# Exploring replacements in an antibody against a biotin-requiring enzyme

The target is a biotin-requiring enzyme from Burkholderiales, or possibly one domain of it: MSEIHLPQDAWQDVEPGTEALLEQWLVKPGDSVKAGQSVAVVVMVKTSIDVLAPEDGVLDQVLIEADATVAQGKPLATLRAA

The starting binder is an antibody Fv: VH: QVQLQESGPGLVKPSETLSLTCTVSGFSLTTYFDHWVRQAPGKGLEWLGVIRSDGKAFYNTPFTSRLTISVDTSKNQFSLKLSSVTAADTAVYYCARSGSLYFAHWGQGTLVTVSS VL: EIVLTQSPDFQSVTPKEKVTITCRASQSVGPSLHWYQQKPDQSPKLLIKHVSLSVSGIPSRFSGSGSGTDFTLTINSLEAEDAATYYCQQSRDIPLTFGQGTKLEIK

Predicted structure:
């Protein structure tokens, strides 16, 4: 089981303690995903960031719901092997 | 149900400040974005700017020196002030609130005419 | 600033036909592309979010597709009530921008 995170470079030049806003999930628990597939959109300050699946698998659990915020280092979801 | 209503003067003299207020009801998120969008008669939609629920504001480039967006959380309102108006600022002004950078909930719009 | 160019500017269409409207972005907007319908003297109404995601209360004849810079709104089996102006909008980066609009009329 692996975790889905914002890309590390999304936090560059962002003030410490800033949280990102999870705008939209593009997939739901139980969906199959492929490495590099867009699975969520997150708003960081004034830009949208496309969150990609790190590997092939099945979306297991959503940890940050749409319209909620996420702190640096926190996972957005879990991914299990197909 | 989410409702937004613009209010303010429909006629503003050139060089004065256009001032509008948006009153929101039925919205339940704690992190959200408050936007202003306008539409000149017969023209397309133009995004003016946004203020986040934490007080950070971002304005479209042509408006950075003239536009102020602010919030009054105690009244569940946000406002627009556009200084030094000309006839080119005549438009229908829409307010919107959402948990995102696209617009699910719009006010009905209010026409502001800039004329002597 | 990300420029959105719609095509066509205007289209006169027959009821029951399939209609497509395109939106091209000057740079990639990923999944952050949305569609609105605006009828005369009304506020815009969100039709499709994030390229292809449905919105509650919107008829299933409306669908969206595309990726990167090229996007399409499709109306399957046009209804008379679909006469309106349609706009695409990107939320990839501030300033948020709209396409110039596509006006549909019924023949």
């Amino acid at each position: 089981m692996s975790e889905i995170h914002l890309p590390q470079d999304a936090w560059q030049d962002v003030e410490p303690g800033t949280e990102a806003l999870l705008e939209q999930w593009l997939v739901k628990p139980g969906d199959s995903v492929k490495a590099g597939q867009s699975v969520a959109v997150v708003v960081m300050v004034k830009t949208s960031i496309d969150v990609l699946a790190p590997e092939d698998g099945v979306l297991d659990q959503v940890l940050i719901e749409a319209d909620a915020t996420v702190a640096q280092g926190k996972p957005l979801a879990t991914l299990r092997a197909a | 149900q989410v409702q937004l209503q613009e209010s303010g003067p429909g006629l503003v003299k050139p060089s004065e400040t256009l001032s509008l207020t948006c009153t929101v009801s039925g919205f339940s998120l704690t992190t959200y974005f408050d936007h202003w969008v306008r539409q000149a008669p017969g023209k397309g939609l133009e995004w003016l700017g946004v203020i986040r629920s934490d007080g950070k504001a971002f304005y479209n480039t042509p408006f950075t020196s003239r536009l102020t967006i602010s919030v009054d959380t105690s009244k569940n309102q946000f406002s627009l002030k556009l200084s030094s108006v000309t006839a080119a600022d005549t438009a229908v002004y829409y307010c919107a609130r959402s948990g995102s950078l696209y617009f699910a909930h719009w006010g009905q719009g209010t026409l502001v005419t800039v004329s002597s | 600033e990300i420029v959105l160019t719609q095509s066509p500017d205007f289209q006169s269409v027959t009821p029951k036909e399939k209609v497509t409207i395109t939106c091209r972005a000057s740079q990639s907007v990923g999944p952050s592309l949305h569609w609105y319908q605006q009828k005369p003297d009304q506020s815009p109404k969100l039709l499709i979010k994030h390229v292809s995601l449905s919105v509650s209360g919107i008829p299933s004849r409306f669908s969206g597709s595309g990726s990167g810079t090229d996007f399409t709104l499709t109306i399957n089996s046009l209804e008379a009530e679909d006469a309106a102006t349609y706009y695409c909008q990107q939320s990839r980066d501030i300033p948020l921008t709209f396409g110039q609009g596509t006006k549909l009329e019924i023949k």

The site lies mostly on the target's strands, mixing hydrophobic Leu21, Val41 and Val43 with acidic Glu23, Asp50 and Asp67 and polar Gln24 and Ser48. Target loops add Leu26, Ser38, Val45 and Lys46. Numbering is sequential along each chain, and antibody residues are marked heavy-chain or light-chain.

Every structure here is predicted, and every binding outcome is inferred from those models rather than measured. Each variant is built on and compared with the parent, the best design so far.

## 1. Heavy-chain L101S with light-chain H50L/S91H

Heavy-chain Leu101 touches target Val43, light-chain His50 hydrogen-bonds to target Glu23, and the backbone of light-chain Ser91 bonds to target Ser48. The replacements are predicted to be tolerated, without a gain, so the parent stays.

Light-chain Leu50 cannot bond to Glu23, but heavy-chain Ser101 now does through its side chain, while heavy-chain Phe33 takes over Val43. Losses and gains may cancel.

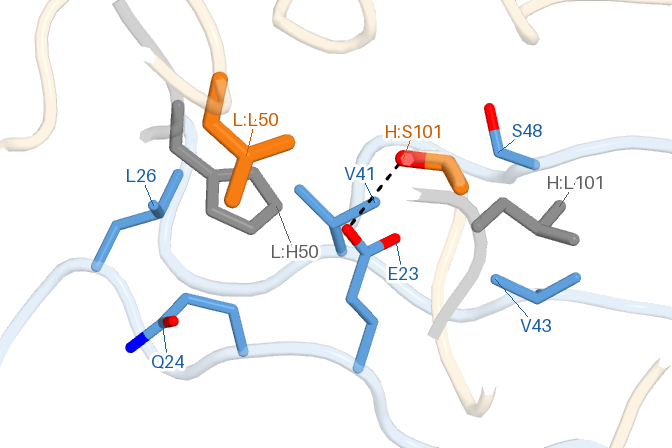
Light-chain H50L and heavy-chain L101S near target Glu23, Gln24 and Val43, with old side chains gray, new ones orange and target residues blue. Each close-up shows one of several predicted models, with close polar atoms joined by dashes; the description keeps to bonds found in a majority of the models.

## 2. Heavy-chain L29R/T31I with light-chain S32T

Heavy-chain Leu29 rests against target Asp67 and heavy-chain Thr31 against target Leu21, while light-chain Ser32 only grazes target Val41 and Ser48. This combination is predicted to boost binding and becomes the parent.

Heavy-chain Arg29 forms a salt bridge with Asp67, heavy-chain Ile31 gives Leu21 a hydrophobic partner, and light-chain Thr32, a methyl group larger, settles against Val41 and Ser48. The side chains of heavy-chain Ser100 and Tyr102 also gain hydrogen bonds to target Glu23. Better matching of charge and shape probably helps, though this variant alone cannot divide the credit.

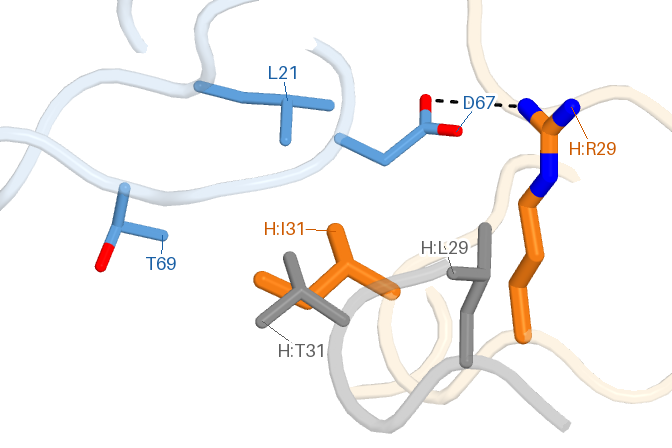
Heavy-chain L29R/T31I with target Leu21, Asp67 and Thr69.

## 3. Heavy-chain G99F/L101F with light-chain R92N

Heavy-chain Gly99 skims target Leu21 and Glu23, heavy-chain Leu101 meets target Val43, and light-chain Arg92 pairs backbone to backbone with target Ser48. The variant is predicted to be severely damaging.

No reliable binding pose emerges, so contacts cannot explain the result. Two new aromatic rings may crowd CDR-H3.

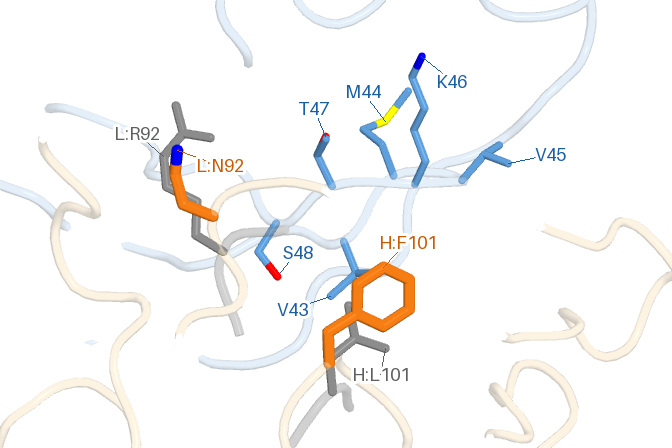
Heavy-chain L101F and light-chain R92N beside the target stretch from Val43 to Ser48.

## 4. Heavy-chain R29Y

Heavy-chain Arg29 holds the salt bridge to target Asp67. Tyrosine here is expected to hurt greatly.

The neutral ring scarcely reaches Asp67. With nothing else replaced, losing the charge pair is the likely cause.

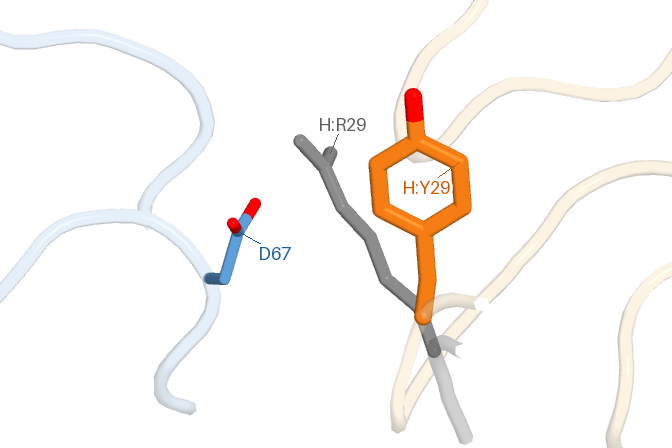
Heavy-chain R29Y beside target Asp67.

## 5. Heavy-chain I31T/L101I with light-chain S91D

Heavy-chain Ile31 and Leu101 cover target Leu21 and Val43 respectively, and light-chain Ser91 bonds to target Ser48. These replacements are predicted to diminish binding sharply.

Heavy-chain Thr31 leaves Leu21, although heavy-chain Ile101 adds contact with target Lys46 and Thr47. Light-chain Asp91 bonds to Ser48, but light-chain Arg92 loses its backbone pairing there. Lost hydrophobic cover and an extra acid near an acidic site could both contribute.

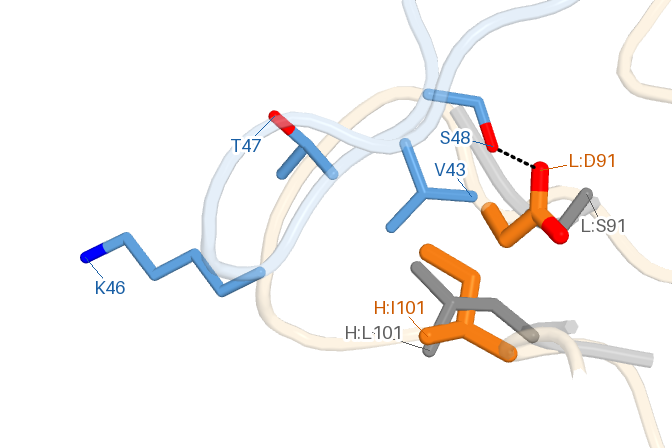
Heavy-chain L101I and light-chain S91D with target Val43, Lys46, Thr47 and Ser48.

## 6. Heavy-chain R29S/L101R with light-chain P31L

Heavy-chain Arg29 pairs with target Asp67, heavy-chain Leu101 touches target Val43, and light-chain Pro31 lies against target Leu26, Val41 and Asp50. The set is expected to hurt badly.

The complex cannot be modelled with confidence. Chemistry alone suggests two liabilities: serine cannot make the salt bridge, and arginine is a poor partner for hydrophobic Val43.

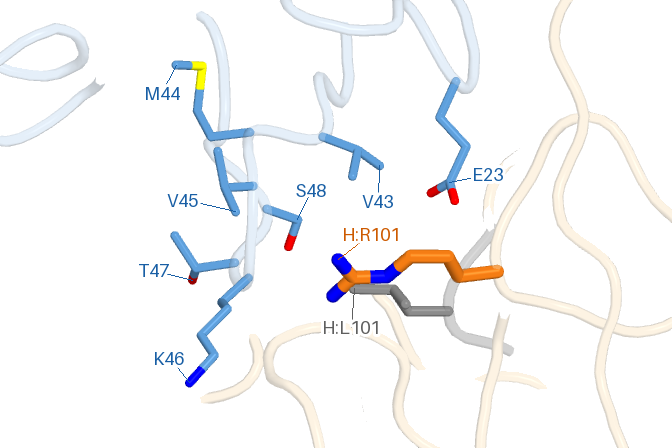
Heavy-chain L101R with target Glu23 and the stretch from Val43 to Ser48.

## 7. Light-chain I94L

Light-chain Ile94 leans on target Lys46, and their backbones share a hydrogen bond. Leucine is predicted to diminish binding.

The packing survives, but the bond disappears. Isoleucine branches closer to the backbone and favors extended conformations, which may position CDR-L3 for pairing.

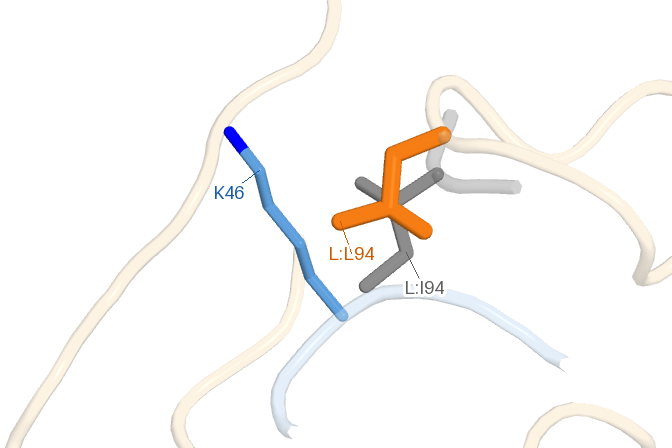
Light-chain I94L beside target Lys46.

## 8. Heavy-chain F58E with light-chain L53T/S91L

Heavy-chain Phe58 covers target Val45 and Lys46, light-chain Leu53 touches target Gln24, and light-chain Ser91 bonds to target Ser48. Together the replacements are predicted to be highly damaging.

Heavy-chain Glu58 keeps only Lys46, without forming a salt bridge. Light-chain Thr53 hardly reaches Gln24, and light-chain Lys49 loses its bond there, while light-chain Leu91 retains backbone bonding. Thinner packing at two patches is a plausible cause.

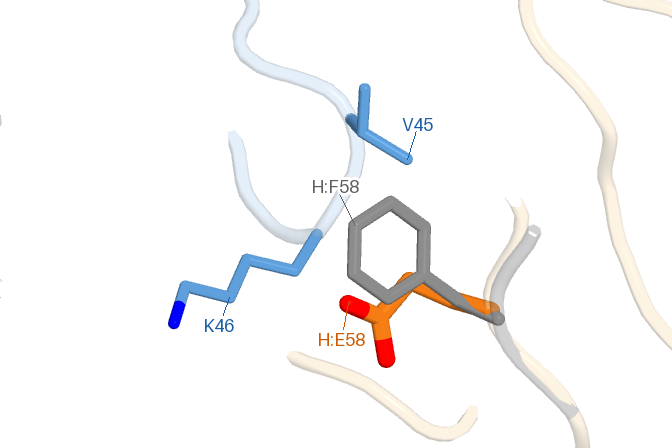
Heavy-chain F58E near target Val45 and Lys46, with the old binder overlaid on the new pose.

## 9. Light-chain T32S

Light-chain Thr32 sits against target Val41 and Ser48. Restoring serine is expected to hurt.

Both contacts fade, heavy-chain Phe33 leaves target Val43, and heavy-chain Tyr102 loses its bond to target Glu23. This isolates one replacement from variant 2 and suggests that a single methyl group steadies contacts across both chains.

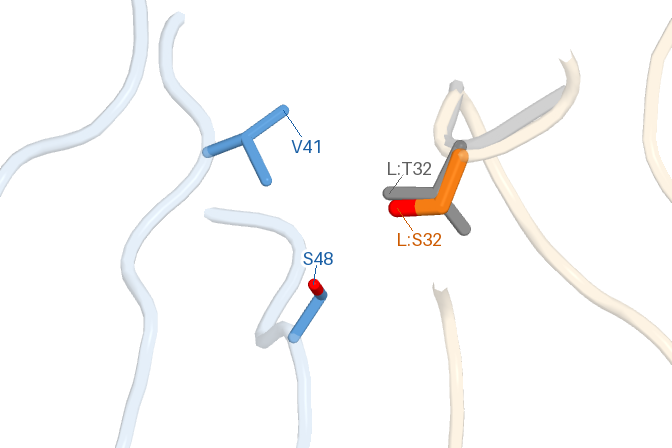
Light-chain T32S with target Val41 and Ser48.

## 10. Heavy-chain R29N with light-chain S91E/D93W

Heavy-chain Arg29 bridges to target Asp67, light-chain Ser91 bonds to target Ser48, and light-chain Asp93 brushes target Lys46 and Thr47. The variant is predicted to be damaging.

Light-chain Trp93 gains packing against Thr47, but heavy-chain Asn29 gives up the salt bridge, and light-chain Glu91 puts a negative charge near target Glu23. The electrostatic costs probably outweigh the added contact.

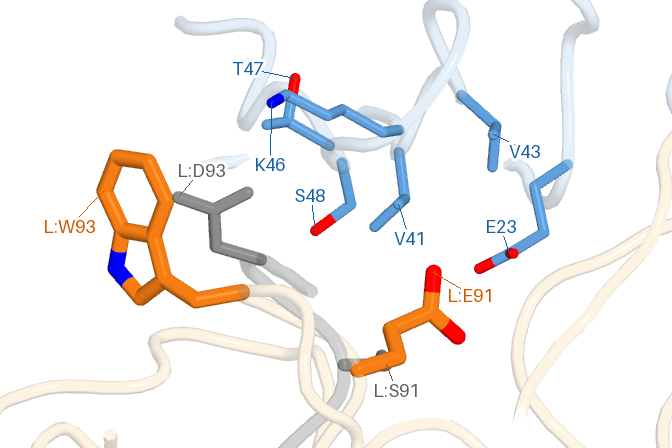
Light-chain S91E/D93W with target Glu23, Lys46, Thr47 and Ser48.

## 11. Heavy-chain R29L with light-chain T32S/V51A

Heavy-chain Arg29 engages target Asp67, light-chain Thr32 meets target Val41 and Ser48, and light-chain Val51 has no lasting target contact. This set is predicted to diminish binding greatly.

Heavy-chain Leu29 still touches Asp67 but offers no charge, light-chain Ser32 loosens its contacts, and light-chain Ala51 stays off the target. The drop exceeds that of T32S alone, probably through the missing salt bridge, though V51A may contribute.

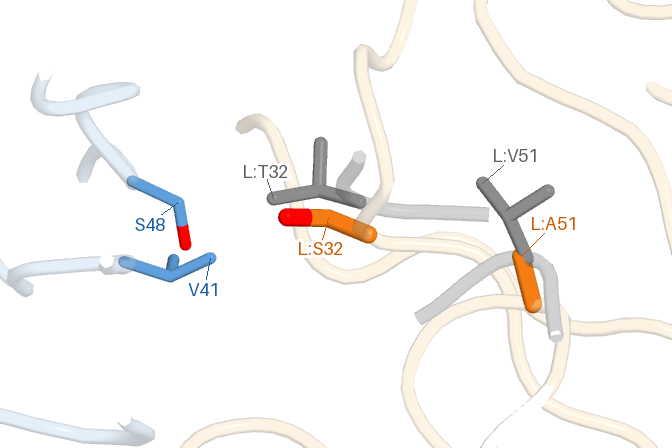
Light-chain T32S/V51A with target Val41 and Ser48.

## 12. Heavy-chain R52Y

Heavy-chain Arg52, in CDR-H2, makes only glancing contact with target Val45. Tyrosine is predicted to be advantageous, and this variant becomes the parent.

Heavy-chain Tyr52 lies against Val45 and hydrogen-bonds to its backbone. A ring carrying a polar group seems well suited to a loop that offers both a hydrophobic side chain and an accessible backbone.

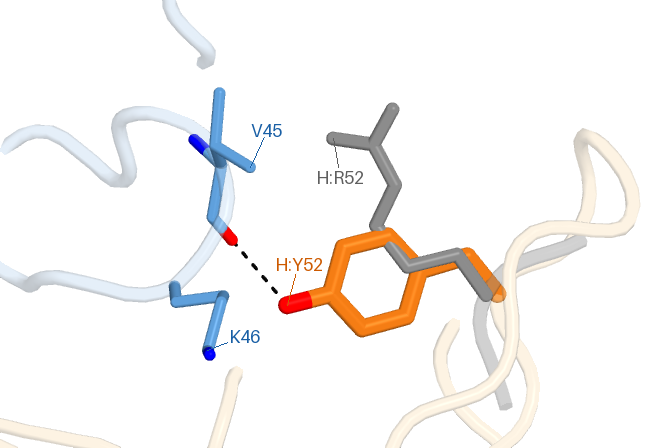
Heavy-chain R52Y beside target Val45 and Lys46.

## 13. Heavy-chain A104E with light-chain P31V/V55L

Light-chain Pro31 touches target Leu26, Val41 and Asp50, whereas heavy-chain Ala104 and light-chain Val55 have no consistent target partner. The combination is expected to help, and all three replacements enter the parent.

Light-chain Val31 rests on target Ser38 and bonds to Asp50 through its backbone, which has the amide hydrogen that proline lacks. That may explain the gain. The other two positions remain out of contact, but indirect effects cannot be excluded.

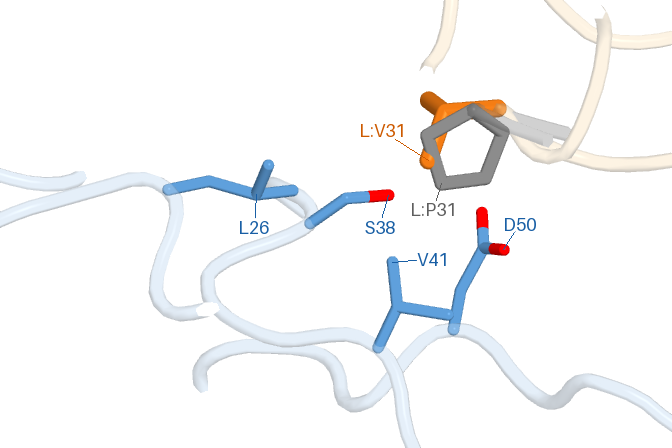
Light-chain P31V with target Leu26, Ser38, Val41 and Asp50.

## 14. Light-chain V31N/D93Q/I94Q

Light-chain Val31 contacts target Ser38 and Asp50, light-chain Asp93 skims target Lys46 and Thr47, and light-chain Ile94 pairs with the Lys46 backbone. Replacing all three is predicted to diminish binding.

Light-chain Asn31 adds a bond to Asp50 but leaves Ser38, and light-chain Gln93 remains peripheral. Light-chain Gln94 trades backbone pairing for a side-chain bond. Since polar groups must shed water to bond, these gains may not repay the losses.

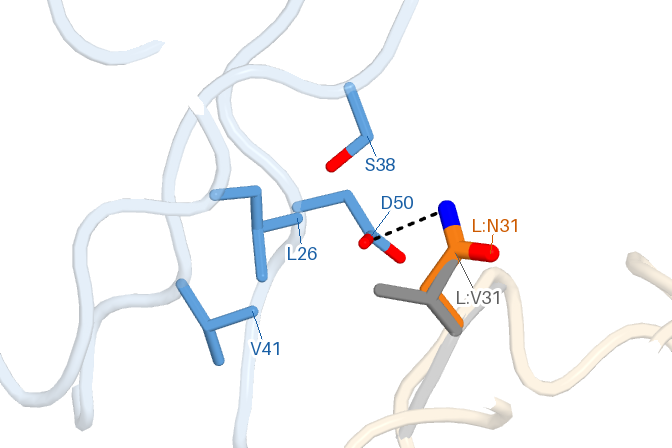
Light-chain V31N with target Leu26, Ser38, Val41 and Asp50.

## 15. Heavy-chain Y52W/Y102I with light-chain T32R

Heavy-chain Tyr52 and Tyr102 bond to target Val45 and Glu23 respectively, and light-chain Thr32 touches target Ser48. The variant is predicted to be very damaging.

Heavy-chain Trp52 preserves the Val45 contacts, and light-chain Arg32 gains a salt bridge to target Asp50. However, heavy-chain Ile102 cannot bond to Glu23, heavy-chain Ser100 loses its bond too, and heavy-chain Ile31 leaves target Leu21. Disruption around Glu23 may outweigh the new charge pair.

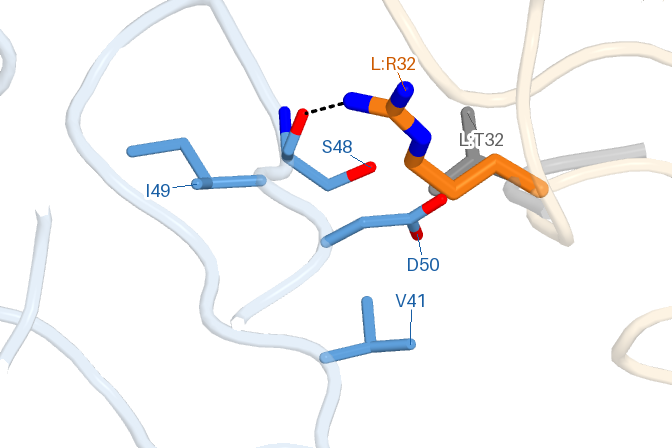
Light-chain T32R with target Val41, Ser48, Ile49 and Asp50.

## 16. Heavy-chain Y52R with light-chain V31L/R92K

Heavy-chain Tyr52 holds target Val45, light-chain Val31 meets target Ser38 and Asp50, and light-chain Arg92 pairs with target Ser48. These replacements are expected to hurt.

Light-chain Leu31 and Lys92 keep their predecessors' contacts, while heavy-chain Arg52 nearly loses Val45. In line with variant 12, removing the tyrosine is the likeliest cause.

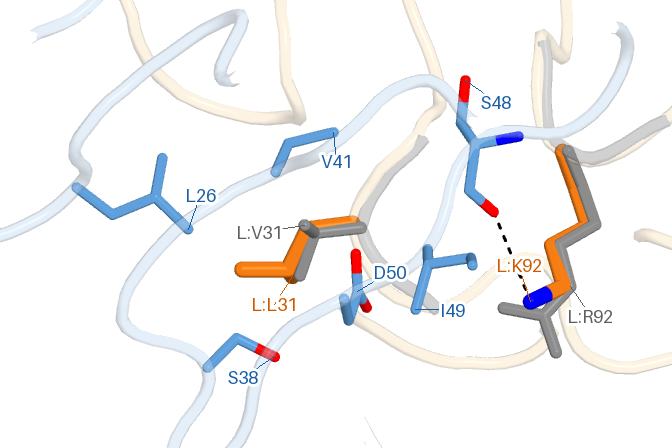
Light-chain V31L/R92K with target Ser38, Ser48 and Asp50.

## 17. Heavy-chain R29L/Y52R with light-chain V31F

Heavy-chain Arg29 and Tyr52 engage target Asp67 and Val45 respectively, while light-chain Val31 contacts target Ser38 and Asp50. Binding is predicted to diminish steeply.

Light-chain Phe31 keeps those contacts and adds target Leu26, but both heavy-chain positions almost let go. Light-chain Arg92 and Ile94 also lose their backbone pairing, suggesting that removing two anchors loosens the wider interface.

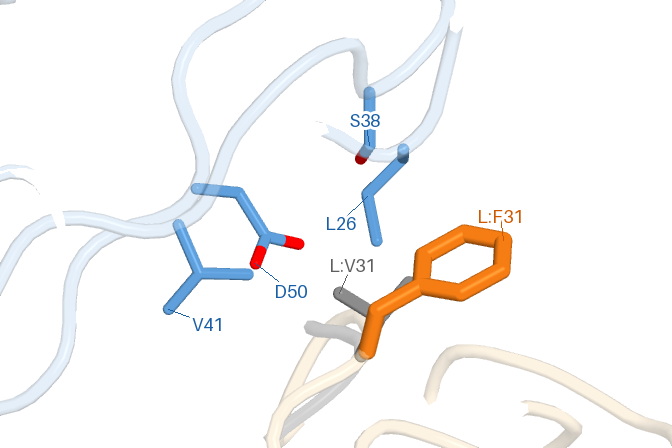
Light-chain V31F with target Leu26, Ser38, Val41 and Asp50.

## 18. Heavy-chain Y52R with light-chain T32S/I94L

Heavy-chain Tyr52 bonds to target Val45, light-chain Thr32 rests on target Ser48, and light-chain Ile94 pairs with target Lys46. The trio is predicted to be damaging.

Heavy-chain Arg52 and light-chain Ser32 keep only faint contact, and light-chain Leu94 again lacks the backbone bond. Each was the less favorable residue in a single replacement, so all three probably contribute.

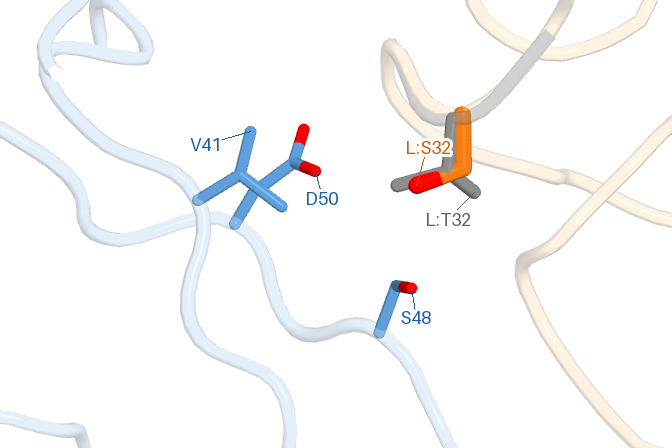
Light-chain T32S with target Val41, Ser48 and Asp50.

## What this target wants from a binder

Variant 13 is the best design overall, carrying heavy-chain L29R/T31I/R52Y/A104E and light-chain P31V/S32T/V55L. It is predicted to bind far better than the start, with a confidently modelled interface.

Its sequence is: VH: QVQLQESGPGLVKPSETLSLTCTVSGFSRTIYFDHWVRQAPGKGLEWLGVIYSDGKAFYNTPFTSRLTISVDTSKNQFSLKLSSVTAADTAVYYCARSGSLYFEHWGQGTLVTVSS VL: EIVLTQSPDFQSVTPKEKVTITCRASQSVGVTLHWYQQKPDQSPKLLIKHVSLSLSGIPSRFSGSGSGTDFTLTINSLEAEDAATYYCQQSRDIPLTFGQGTKLEIK

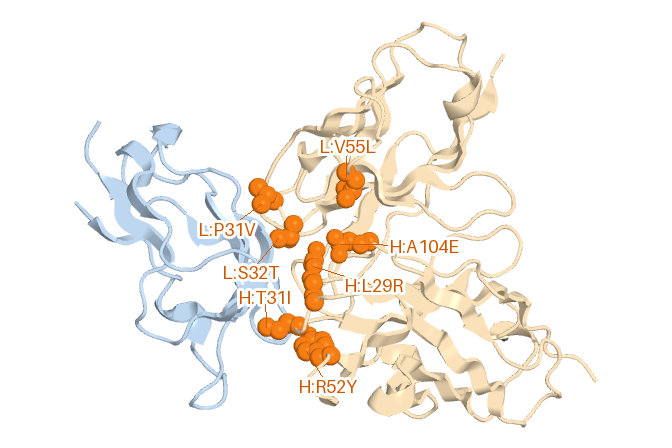
The final complex, with the target pale blue, the binder pale orange and side chains that differ from the start as orange spheres.

On the heavy chain, the predictions favor positively charged Arg29 opposite target Asp67 and aromatic, hydrogen-bonding Tyr52 against target Val45, both supported by single replacements. Hydrophobic heavy-chain Ile31, Phe33 and Leu101 cover target Leu21 and Val43, and heavy-chain Phe58 meets target Lys46. Heavy-chain Ser100 and Tyr102 join light-chain His50 in supplying hydrogen bonds to target Glu23.

On the light chain, the predictions favor beta-branched residues: Thr32 against target Ser48, Ile94 along target Lys46 and, less certainly, Val31 with its backbone free to bond to target Asp50. Light-chain Ser91 and Arg92 pair with the backbone of target Ser48, while light-chain Lys49 and Leu53 engage target Gln24.

The models argue against neutral residues at heavy-chain position 29 and against even the conservative light-chain T32S and I94L. Combined replacements also caution against acids at light-chain position 91, added bulk in CDR-H3 and stripping target Glu23 of its partners.